# Editing an antibody against a protein-tyrosine-phosphatase

The target is a protein-tyrosine-phosphatase from Planctomycetota.

Target sequence: MAADAVCALFVCEGNRHRSPTAEKLYSATPGVAARSAGLSSLARVELTEELLAWADVVFVMEARLEKLVRRRFVLGEKRLICLKIPDDYQFMQPELITVLTERLVPHLGEPK

Starting antibody Fv, numbered sequentially along each chain: VH: EVTLKESGPALVKPTQTLTLTCTFSGFSPNTFLVVFGWIRQPPGKALEWLANIRNARRKAYNPSLKNRLTISKDTSKNQVVLTMTNMDPVDTATYYCARVKNSALAVWGQGTMVTVSS VL: DIQMTQSPSSLSASVGDRVTITCLASEDIRNYLAWYQQKPGKAPKLLIYAADNLESGVPSRFSGSGSGTDYTLTISSLQPEDFATYYCQQGGTPYITFGGGTKVEIK

A model of the two together, with the target as the first chain:
Amino acid sequence: MAADAVCALFVCEGNRHRSPTAEKLYSATPGVAARSAGLSSLARVELTEELLAWADVVFVMEARLEKLVRRRFVLGEKRLICLKIPDDYQFMQPELITVLTERLVPHLGEPK
Amino acid sequence: EVTLKESGPALVKPTQTLTLTCTFSGFSPNTFLVVFGWIRQPPGKALEWLANIRNARRKAYNPSLKNRLTISKDTSKNQVVLTMTNMDPVDTATYYCARVKNSALAVWGQGTMVTVSS
Amino acid sequence: DIQMTQSPSSLSASVGDRVTITCLASEDIRNYLAWYQQKPGKAPKLLIYAADNLESGVPSRFSGSGSGTDYTLTISSLQPEDFATYYCQQGGTPYITFGGGTKVEIK
């Protein structure tokens, strides 16, 4: 892993639309290792303490989800950023890609 | 504008612990993701990397010095701190802090000279 | 540890000359290679990152090339202000290492 690589974890409810789109958006980006998870017990990939320990920064899609993560997990110094992206999109929908890019570029740079 | 400035003692006696502080600015809102490093250079000699930090769980130390080095970052104070134990005259050098970006040292402080002598 | 072997250790050249400095990595560093210029009494200045990307504000006479283990810094037409020591640096692992430096002197 390169000297300044960042491990970014994206979190939504079900891990089917929003967080997998963010993961794919950054999957080929140099210096970013992207993974995603969901808070639902029925999520495709459920958020765990192991995934949180792996992450340098956690992006949650909604304020409600942010509150849930903070309540359920010990975050310590871990940074949690709310993107404020509602559950109104499909996986890889162009409008979702646009809003994800706008909100993630200040933190992770342009996706590649 | 990104700036970095090193501070600490100019003179340290052998066996003492050196503490250096790097004060940084111009990184908001991304300060918690920014990787900082420490590098030293003995007079007339090559550059030697000491340590990098992103956060408490993501640190790296020069393997030949790791048992003497501790690095920490406090984003609320805009500081990175390096501690080096059991100083020796061979540790006399200019010490730099730097911002790591694209696996390179993109921004450097001006450096601070530390002399280790009786 | 990745060792960086930089050559030559010093060279003398005239204004206008093409200058080439090389770095050899002990293993593949996947283009995570940077070049620095350092003048006496000053901090190093980044010239090139990721093997061939020119840092903003660096004159276009500087260029980087190479891949794998072999990397080169080229100054296409040496200027009086290019009298300095140059270092390469790998960042392909969490453990940064530098080359030994090349002192460029003007005849």
């Amino acid at each position: 892993m390169a000297a300044d690589a960042v491990c970014a974890l994206f979190v939504c409810e079900g891990n089917r639309h929003r967080s997998p789109t963010a993961e794919k958006l950054y999957s080929a980006t140099p210096g970013v290792a992207a993974r995603s998870a969901g808070l639902s017990s029925l999520a495709r990939v459920e958020l765990t303490e192991e995934l949180l320990a792996w992450a340098d920064v956690v992006f949650v899609m909604e304020a409600r989800l942010e509150k849930l993560v903070r309540r359920r997990f010990v975050l310590g110094e871990k940074r949690l950023i709310c993107l404020k992206i509602p559950d109104d999109y499909q996986f890889m929908q162009p409008e979702l890609i646009t809003v994800l890019t706008e909100r993630l570029v200040p933190h992770l740079g342009e996706p590649k | 504008e990104v700036t970095l400035k090193e501070s600490g003692p100019a003179l340290v006696k052998p066996t003492q612990t050196l503490t250096l502080t790097c004060t940084f600015s111009g990184f908001s809102p991304n300060t918690f993701l920014v990787v900082f490093g420490w590098i030293r250079q003995p007079p007339g000699k090559a550059l030697e990397w000491l340590a990098n930090i992103r956060n408490a769980r993501r640190k790296a130390y020069n393997p030949s010095l790791k048992n003497r080095l501790t690095i920490s970052k406090d984003t609320s104070k805009n500081q990175v701190v390096l501690t080096m134990t059991n100083m020796d005259p061979v540790d006399t050098a200019t010490y730099y802090c730097a911002r790591v970006k694209n696996s390179a040292l993109a921004v450097w402080g001006q450096g601070t000279m530390v002399t280790v002598s009786s | 540890d990745i060792q960086m072997t930089q050559s030559p250790s010093s060279l003398s050249a005239s204004v206008g000359d093409r200058v080439t400095i090389t770095c050899l990595a002990s293993e593949d560093i996947r283009n995570y290679l940077a070049w620095y210029q350092q003048k006496p009494g000053k901090a190093p200045k980044l010239l090139i990152y990721a093997a061939d990307n020119l840092e903003s504000g660096v004159p276009s006479r500087f260029s980087g090339s190479g891949s794998g283990t072999d990397y080169t810094l080229t100054i296409s037409s040496l200027q009086p202000e290019d009298f300095a020591t140059y270092y390469c640096q790998q960042g392909g692992t969490p453990y940064i290492t530098f080359g030994g430096g090349t002192k460029v002197e003007i005849k």

All structures and outcomes here are computed predictions, and none has been tested by experiment.

## Step 1

Problem: VH Asn102 and Ser103 both hydrogen-bond to target Asp4 through their backbones, and the serine side chain adds another bond. What does VH Asn102Lys/Ser103Ile do?

Solution: It is predicted to impair binding severely. No reliable complex emerges. A bulky isoleucine may crowd the aspartate out of its backbone cradle, although the lysine could also be responsible.

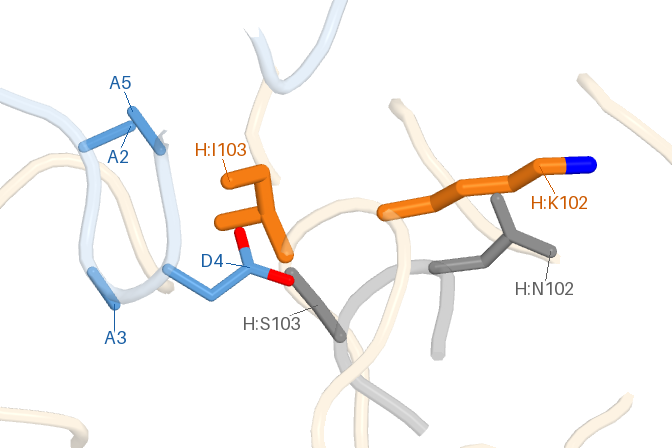
VH Asn102Lys/Ser103Ile near target Ala2 to Ala5, with old side chains in gray, new ones in orange and target residues in blue. These views use one predicted model apiece and draw its polar contacts as dashes; only those that persist from model to model count as bonds in the text.

## Step 2

Problem: VH Leu33 rests on target Val57, and VH Val35 on target Asp4. VH Arg54 bonds to the target backbone at Asp4 and Ala5, lies against Val6 and forms a salt bridge with Asp56. How does VH Leu33Val/Val35Tyr/Arg54Lys fare?

Solution: It underperforms in silico, and its placement on the target is uncertain. Lysine keeps the charge but probably cannot reproduce arginine's fan of hydrogen bonds. The other two size changes may contribute.

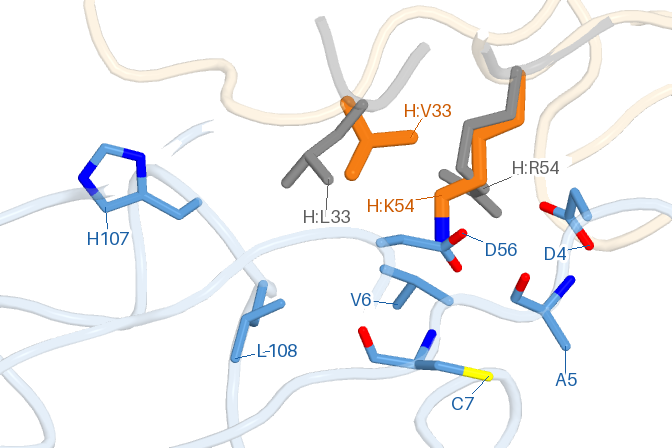
VH Leu33Val/Arg54Lys laid onto the earlier pose, with target Asp4, Ala5, Val6 and Asp56.

## Step 3

Problem: VH Arg57 sits near the like charge of target Lys78, while VL Gly91 shares a backbone hydrogen bond with target Ala3. What follows from VH Arg57Asp with VL Gly91Tyr?

Solution: The pair is predicted to be very harmful, leaving no dependable binding geometry. Reversing the charge ought to ease repulsion, so the large ring replacing glycine may be at fault, but neither edit is tested alone.

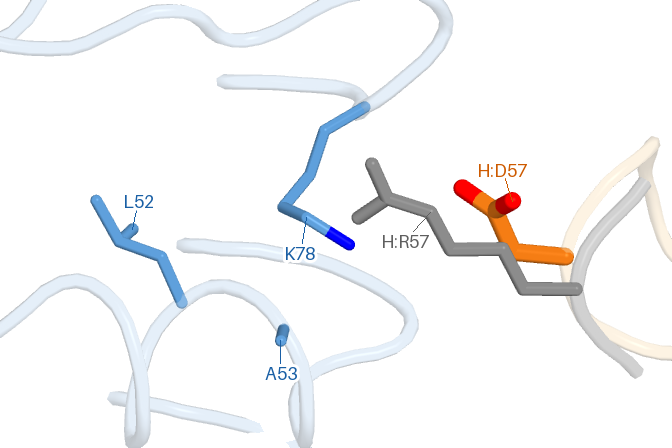
VH Arg57Asp laid onto the earlier pose, with target Leu52, Ala53 and Lys78.

## Step 4

Problem: VH Arg57 lies near target Lys78, VH Arg58 forms a salt bridge with target Asp56, and VL Thr93 grazes the target's first three residues. What comes of VH Arg57Lys/Arg58Lys with VL Thr93Ser?

Solution: These conservative edits are predicted to impair binding. With no trustworthy complex to inspect, one possible explanation is that target Asp56 favors arginine's flat, multi-donor head over a simple positive charge.

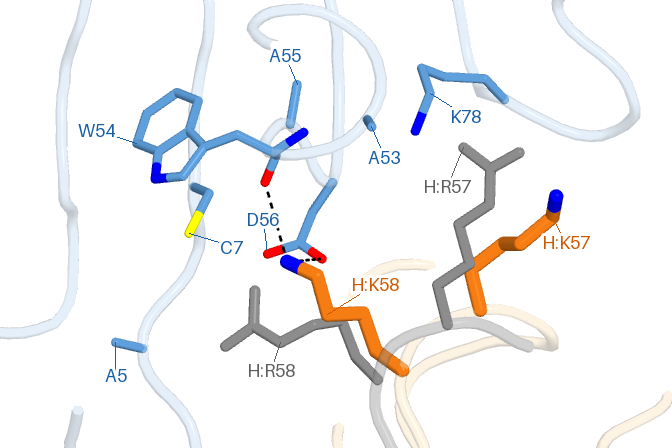
VH Arg57Lys/Arg58Lys with target Trp54, Asp56 and Lys78.

## Step 5

Problem: VH Asn30 hydrogen-bonds to His107 and the Pro106 backbone in a target helix. VL Gly92 only brushes target Met1 and Ala2. What is the effect of VH Asn30Trp with VL Gly92Leu?

Solution: The variant underperforms badly in silico and cannot be placed with confidence. Tryptophan may be too large for a spot where a small amide meets the helix, though the leucine's share is unknown.

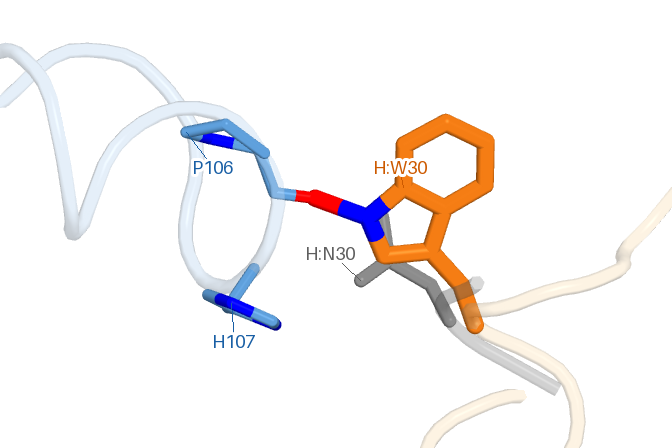
VH Asn30Trp with target Pro106 and His107.

## Step 6

Problem: VH Asn55 hydrogen-bonds to target Asp56, and VL Ile96 lies against target Ala3. How does the design respond to VH Asn55Lys with VL Ile96Tyr?

Solution: Predicted binding is greatly impaired, and no clear arrangement of the partners appears. Lysine might overshoot an aspartate already flanked by arginines, or tyrosine might crowd the target's N-terminal segment.

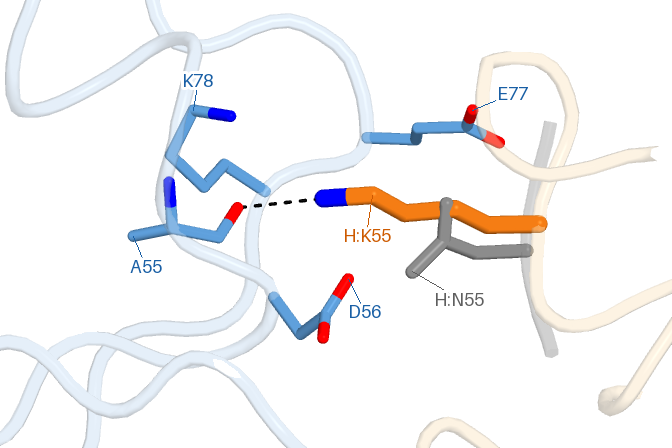
VH Asn55Lys with target Ala55, Asp56, Glu77 and Lys78.

## Step 7

Problem: VH Phe32 covers target Val57, Arg79 and Ile81, and VL Gly91 bonds to the backbone of target Ala3. What happens with VH Phe32Tyr and VL Gly91Ile?

Solution: The combination is predicted to be harmless but brings no gain, so it is not kept. The tyrosine rests only on target Arg79, and the isoleucine loses the backbone bond. VH Asn30 releases the helix and VH Val35 leaves target Asp4. New contacts may compensate: VH Leu33 reaches target Val6, and VH Arg58 bonds to the backbone of target Ala3.

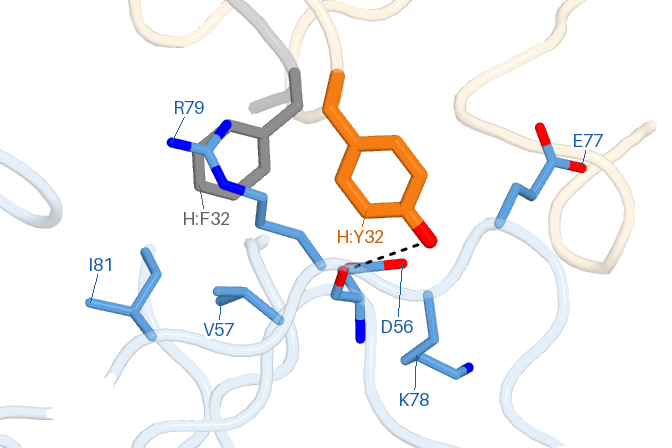
VH Phe32Tyr with target Val57, Arg79 and Ile81.

## Step 8

Problem: VH Asn55 bonds to target Asp56, while VL Gly92 skims target Met1 and Ala2. Where does VH Asn55Gln with VL Gly92Ser lead?

Solution: Predicted binding is essentially unchanged, and the starting antibody remains the best design so far. Glutamine bonds to the backbone of target Asp56, plausibly trading one polar contact for another, and serine stays as peripheral as glycine.

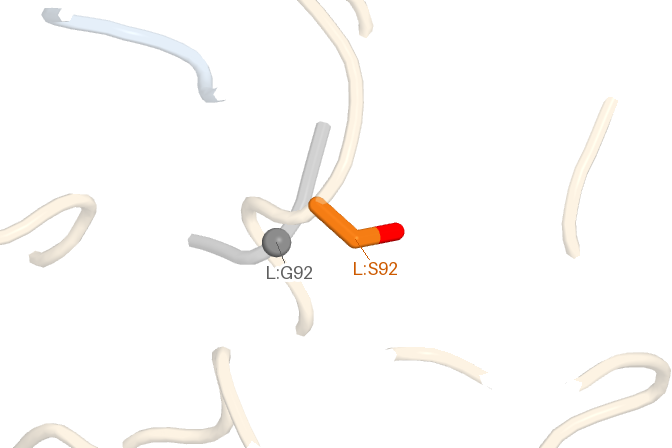
VL Gly92Ser, with no target residue close enough to be drawn.

## Step 9

Problem: VH Phe32 lies on target Val57, Arg79 and Ile81, VH Arg57 near target Lys78, and VH Val100 against target Asp4. What does VH Phe32Tyr/Arg57Tyr/Val100Leu bring?

Solution: It outperforms the start in silico and becomes the best design so far. VH Tyr32 keeps the ring's packing and bonds to target His107, while VH Asn30 loses its own bond to that residue. VH Tyr57 makes only glancing contact but removes a like-charge pairing, and VH Leu100 spans target Ala3 and Asp4. Any of these could contribute.

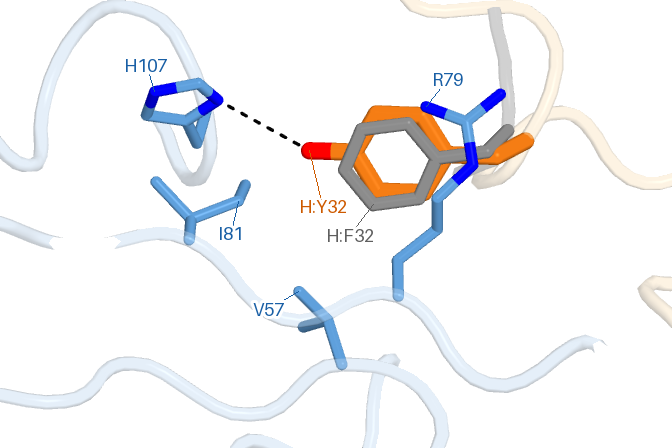
VH Phe32Tyr with target Val57, Arg79, Ile81 and His107.

## Step 10

Problem: VH Tyr32 now touches target Val57, Arg79, Ile81 and His107. VH Tyr57 skirts the target loop from Leu75 to Lys78, and VH Leu100 meets target Ala3 and Asp4. How does VH Tyr32His/Tyr57His/Leu100Ile compare?

Solution: The trio is predicted to be harmful. VH His32 contacts only target Arg79, despite gaining a hydrogen bond there. VH His57 has no lasting partner, and VH Ile100 loses target Ala3. Smaller rings and altered branching probably cover less of the surface.

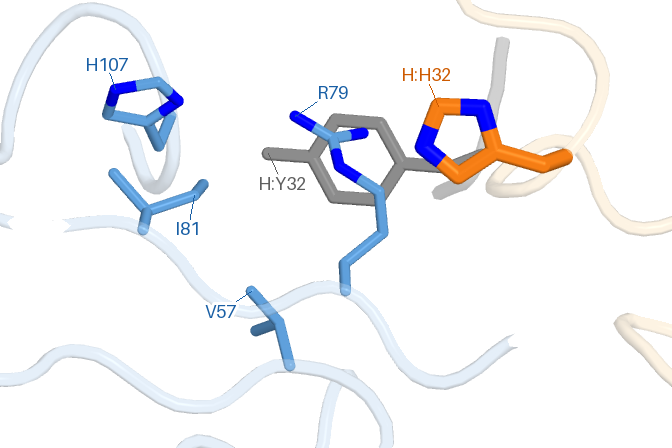
VH Tyr32His with target Val57, Arg79, Ile81 and His107.

## Step 11

Problem: VH Arg58 touches the target at Cys7, bonds to its Trp54 backbone and pairs with its Asp56. VL Pro94 lightly contacts target Met1 and Ala3. What results from VH Arg58Asn with VL Pro94Leu?

Solution: This variant underperforms in silico. Asparagine hydrogen-bonds to target Asp56 and leucine settles against target Met1, but these contacts apparently do not repay the lost salt bridge and arginine's reach.

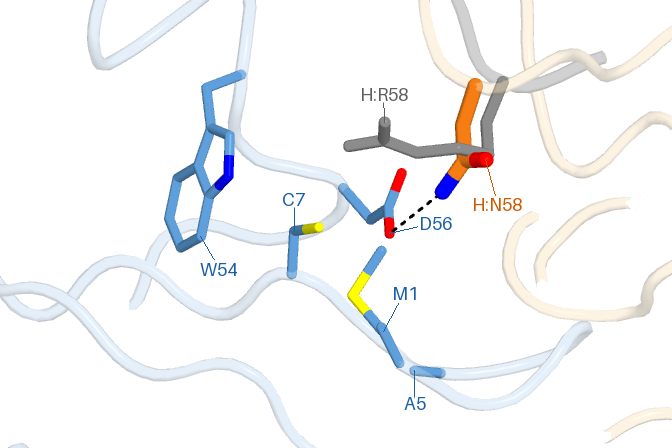
VH Arg58Asn with target Cys7, Trp54 and Asp56.

## Step 12

Problem: VH Arg54 links target Asp4, Ala5, Val6 and Asp56. VL Tyr32 rests on target Ala2, and VL Gly92 scarcely reaches target Met1 and Ala2. What about VH Arg54Tyr with VL Tyr32Arg/Gly92Val?

Solution: The edits are predicted to impair binding sharply, and no credible complex forms. Losing the VH Arg54 network is a likely cause, consistent with step 2, although both variants carry other edits.

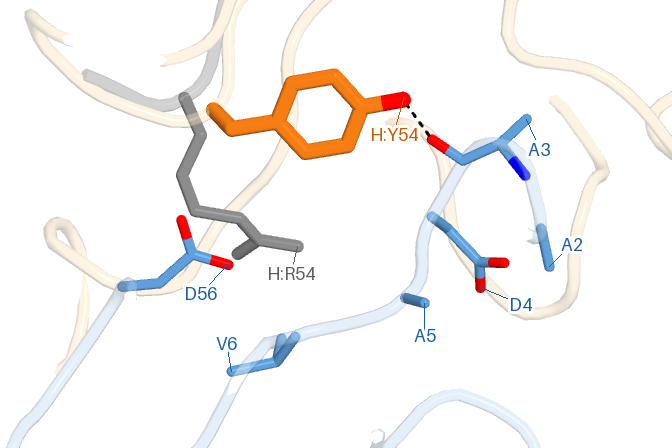
VH Arg54Tyr with target Asp4, Ala5, Val6 and Asp56.

## Step 13

Problem: VH Ala56 grazes target Glu77, and VH Tyr57 lies loosely by the loop holding target Lys78. What does VH Ala56Ser/Tyr57Glu do?

Solution: It is predicted to be neutral and is not carried forward. Serine makes only faint contacts, and glutamate finds no stable partner, which may be why its charge brings no benefit. VH Arg54 shifts a backbone bond from target Asp4 to Ala3 and leaves target Val6, while VH Leu33 leaves target Val57.

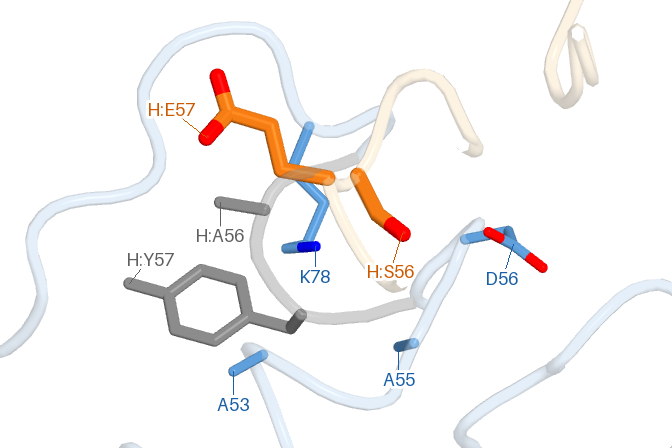
VH Ala56Ser/Tyr57Glu with target Ala53, Ala55, Asp56 and Lys78, the old binder laid onto the new pose.

## Step 14

Problem: VH Ala56 hardly reaches target Glu77, and VH Ser103 holds target Asp4 by both backbone and side chain. How does VH Ala56Val/Ser103Gly perform?

Solution: It is predicted to improve binding and becomes the best design so far. Glycine keeps the backbone bond to target Asp4, so the hydroxyl appears dispensable. VH Val56 and Tyr57 both press against target Glu77, and the tyrosine bonds to its backbone. VL Tyr32 gains target Met1, while VL Thr93 and Ile96 lose contacts with target Ala3. A closer fit to the Glu77 loop may outweigh those losses.

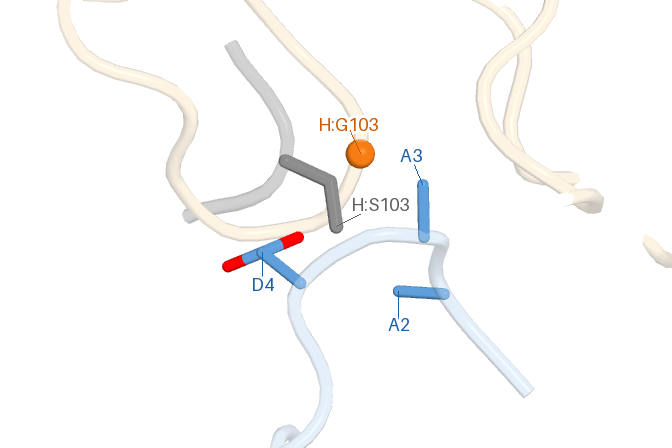
VH Ser103Gly with target Ala2, Ala3 and Asp4.

## Step 15

Problem: VL Tyr32 lies against target Met1 and Ala2, and VL Gly92 just brushes that methionine. What is the effect of VL Tyr32Ile/Gly92Phe?

Solution: The pair outperforms the best design so far by a wide margin in silico and is kept. Isoleucine retains the tyrosine's partners, and phenylalanine only skims target Met1 and Ala3. VL Pro94 gains target Ala3 as VH Leu100 loses it, and VH Val35 leaves target Asp4. Hydrophobic side chains may suit this largely nonpolar tip, but the contacts do not explain so large a gain.

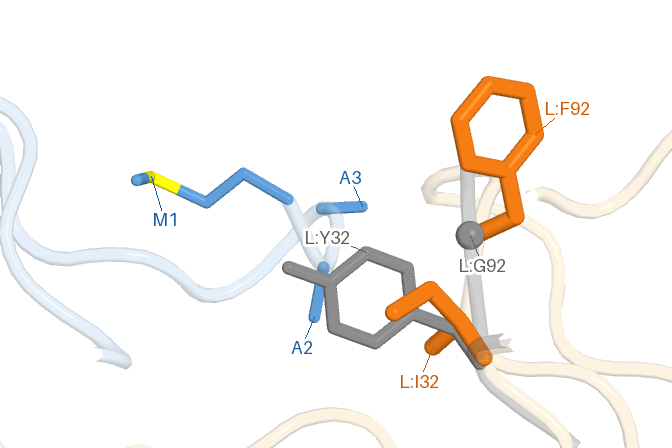
VL Tyr32Ile/Gly92Phe with target Met1, Ala2 and Ala3.

## The resulting design

The best design overall comes from step 15 and carries VH Phe32Tyr/Ala56Val/Arg57Tyr/Val100Leu/Ser103Gly and VL Tyr32Ile/Gly92Phe. It far outperforms the start in silico, and its interface is predicted with confidence.

Final sequence: VH: EVTLKESGPALVKPTQTLTLTCTFSGFSPNTYLVVFGWIRQPPGKALEWLANIRNVYRKAYNPSLKNRLTISKDTSKNQVVLTMTNMDPVDTATYYCARLKNGALAVWGQGTMVTVSS VL: DIQMTQSPSSLSASVGDRVTITCLASEDIRNILAWYQQKPGKAPKLLIYAADNLESGVPSRFSGSGSGTDYTLTISSLQPEDFATYYCQQGFTPYITFGGGTKVEIK

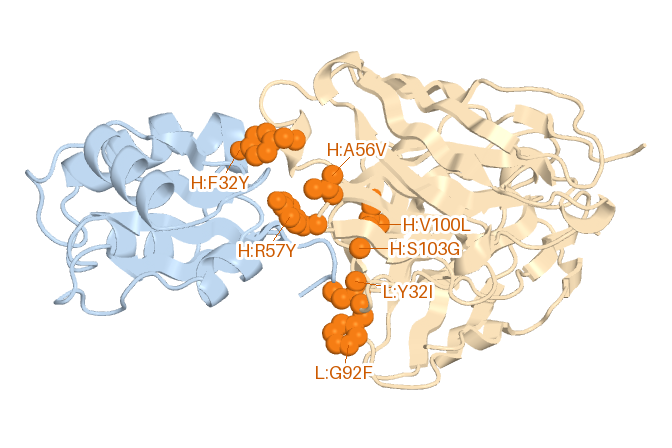
The whole final complex, with the target in pale blue, the binder in pale orange and side chains that differ from the start as orange spheres.

## What this target wants from a binder

Because every step combines edits, preferences at single positions are inferences. The predictions favor a polar core built around two target aspartates. Target Asp56 takes salt bridges from VH Arg54 and Arg58, which also bond to the target backbone. Target Asp4 is held by the backbone of VH Asn102 and Gly103, where a small residue at VH 103 seems to matter more than a hydroxyl, and VH Leu100 packs alongside.

Around that core, the predictions favor tyrosine at VH 32 to span target Val57, Arg79 and His107, with VH Asn30 at the helix and VH Leu33 on target Val6 and Val57. Valine and tyrosine at VH 56 and 57 suit the target's Glu77 loop. Near the target's N-terminus, hydrophobic residues at VL 32 and 92 are favored together, while VL Gly91 supplies a backbone bond.

The predictions argue against replacing either core arginine, even with lysine, and against shrinking the two VH tyrosines to histidine. Lysine at VH 55 or 102, isoleucine at VH 103, and large aromatic rings at VH 30, VH 35, VL 91 or VL 96 appear only in variants that underperform in silico.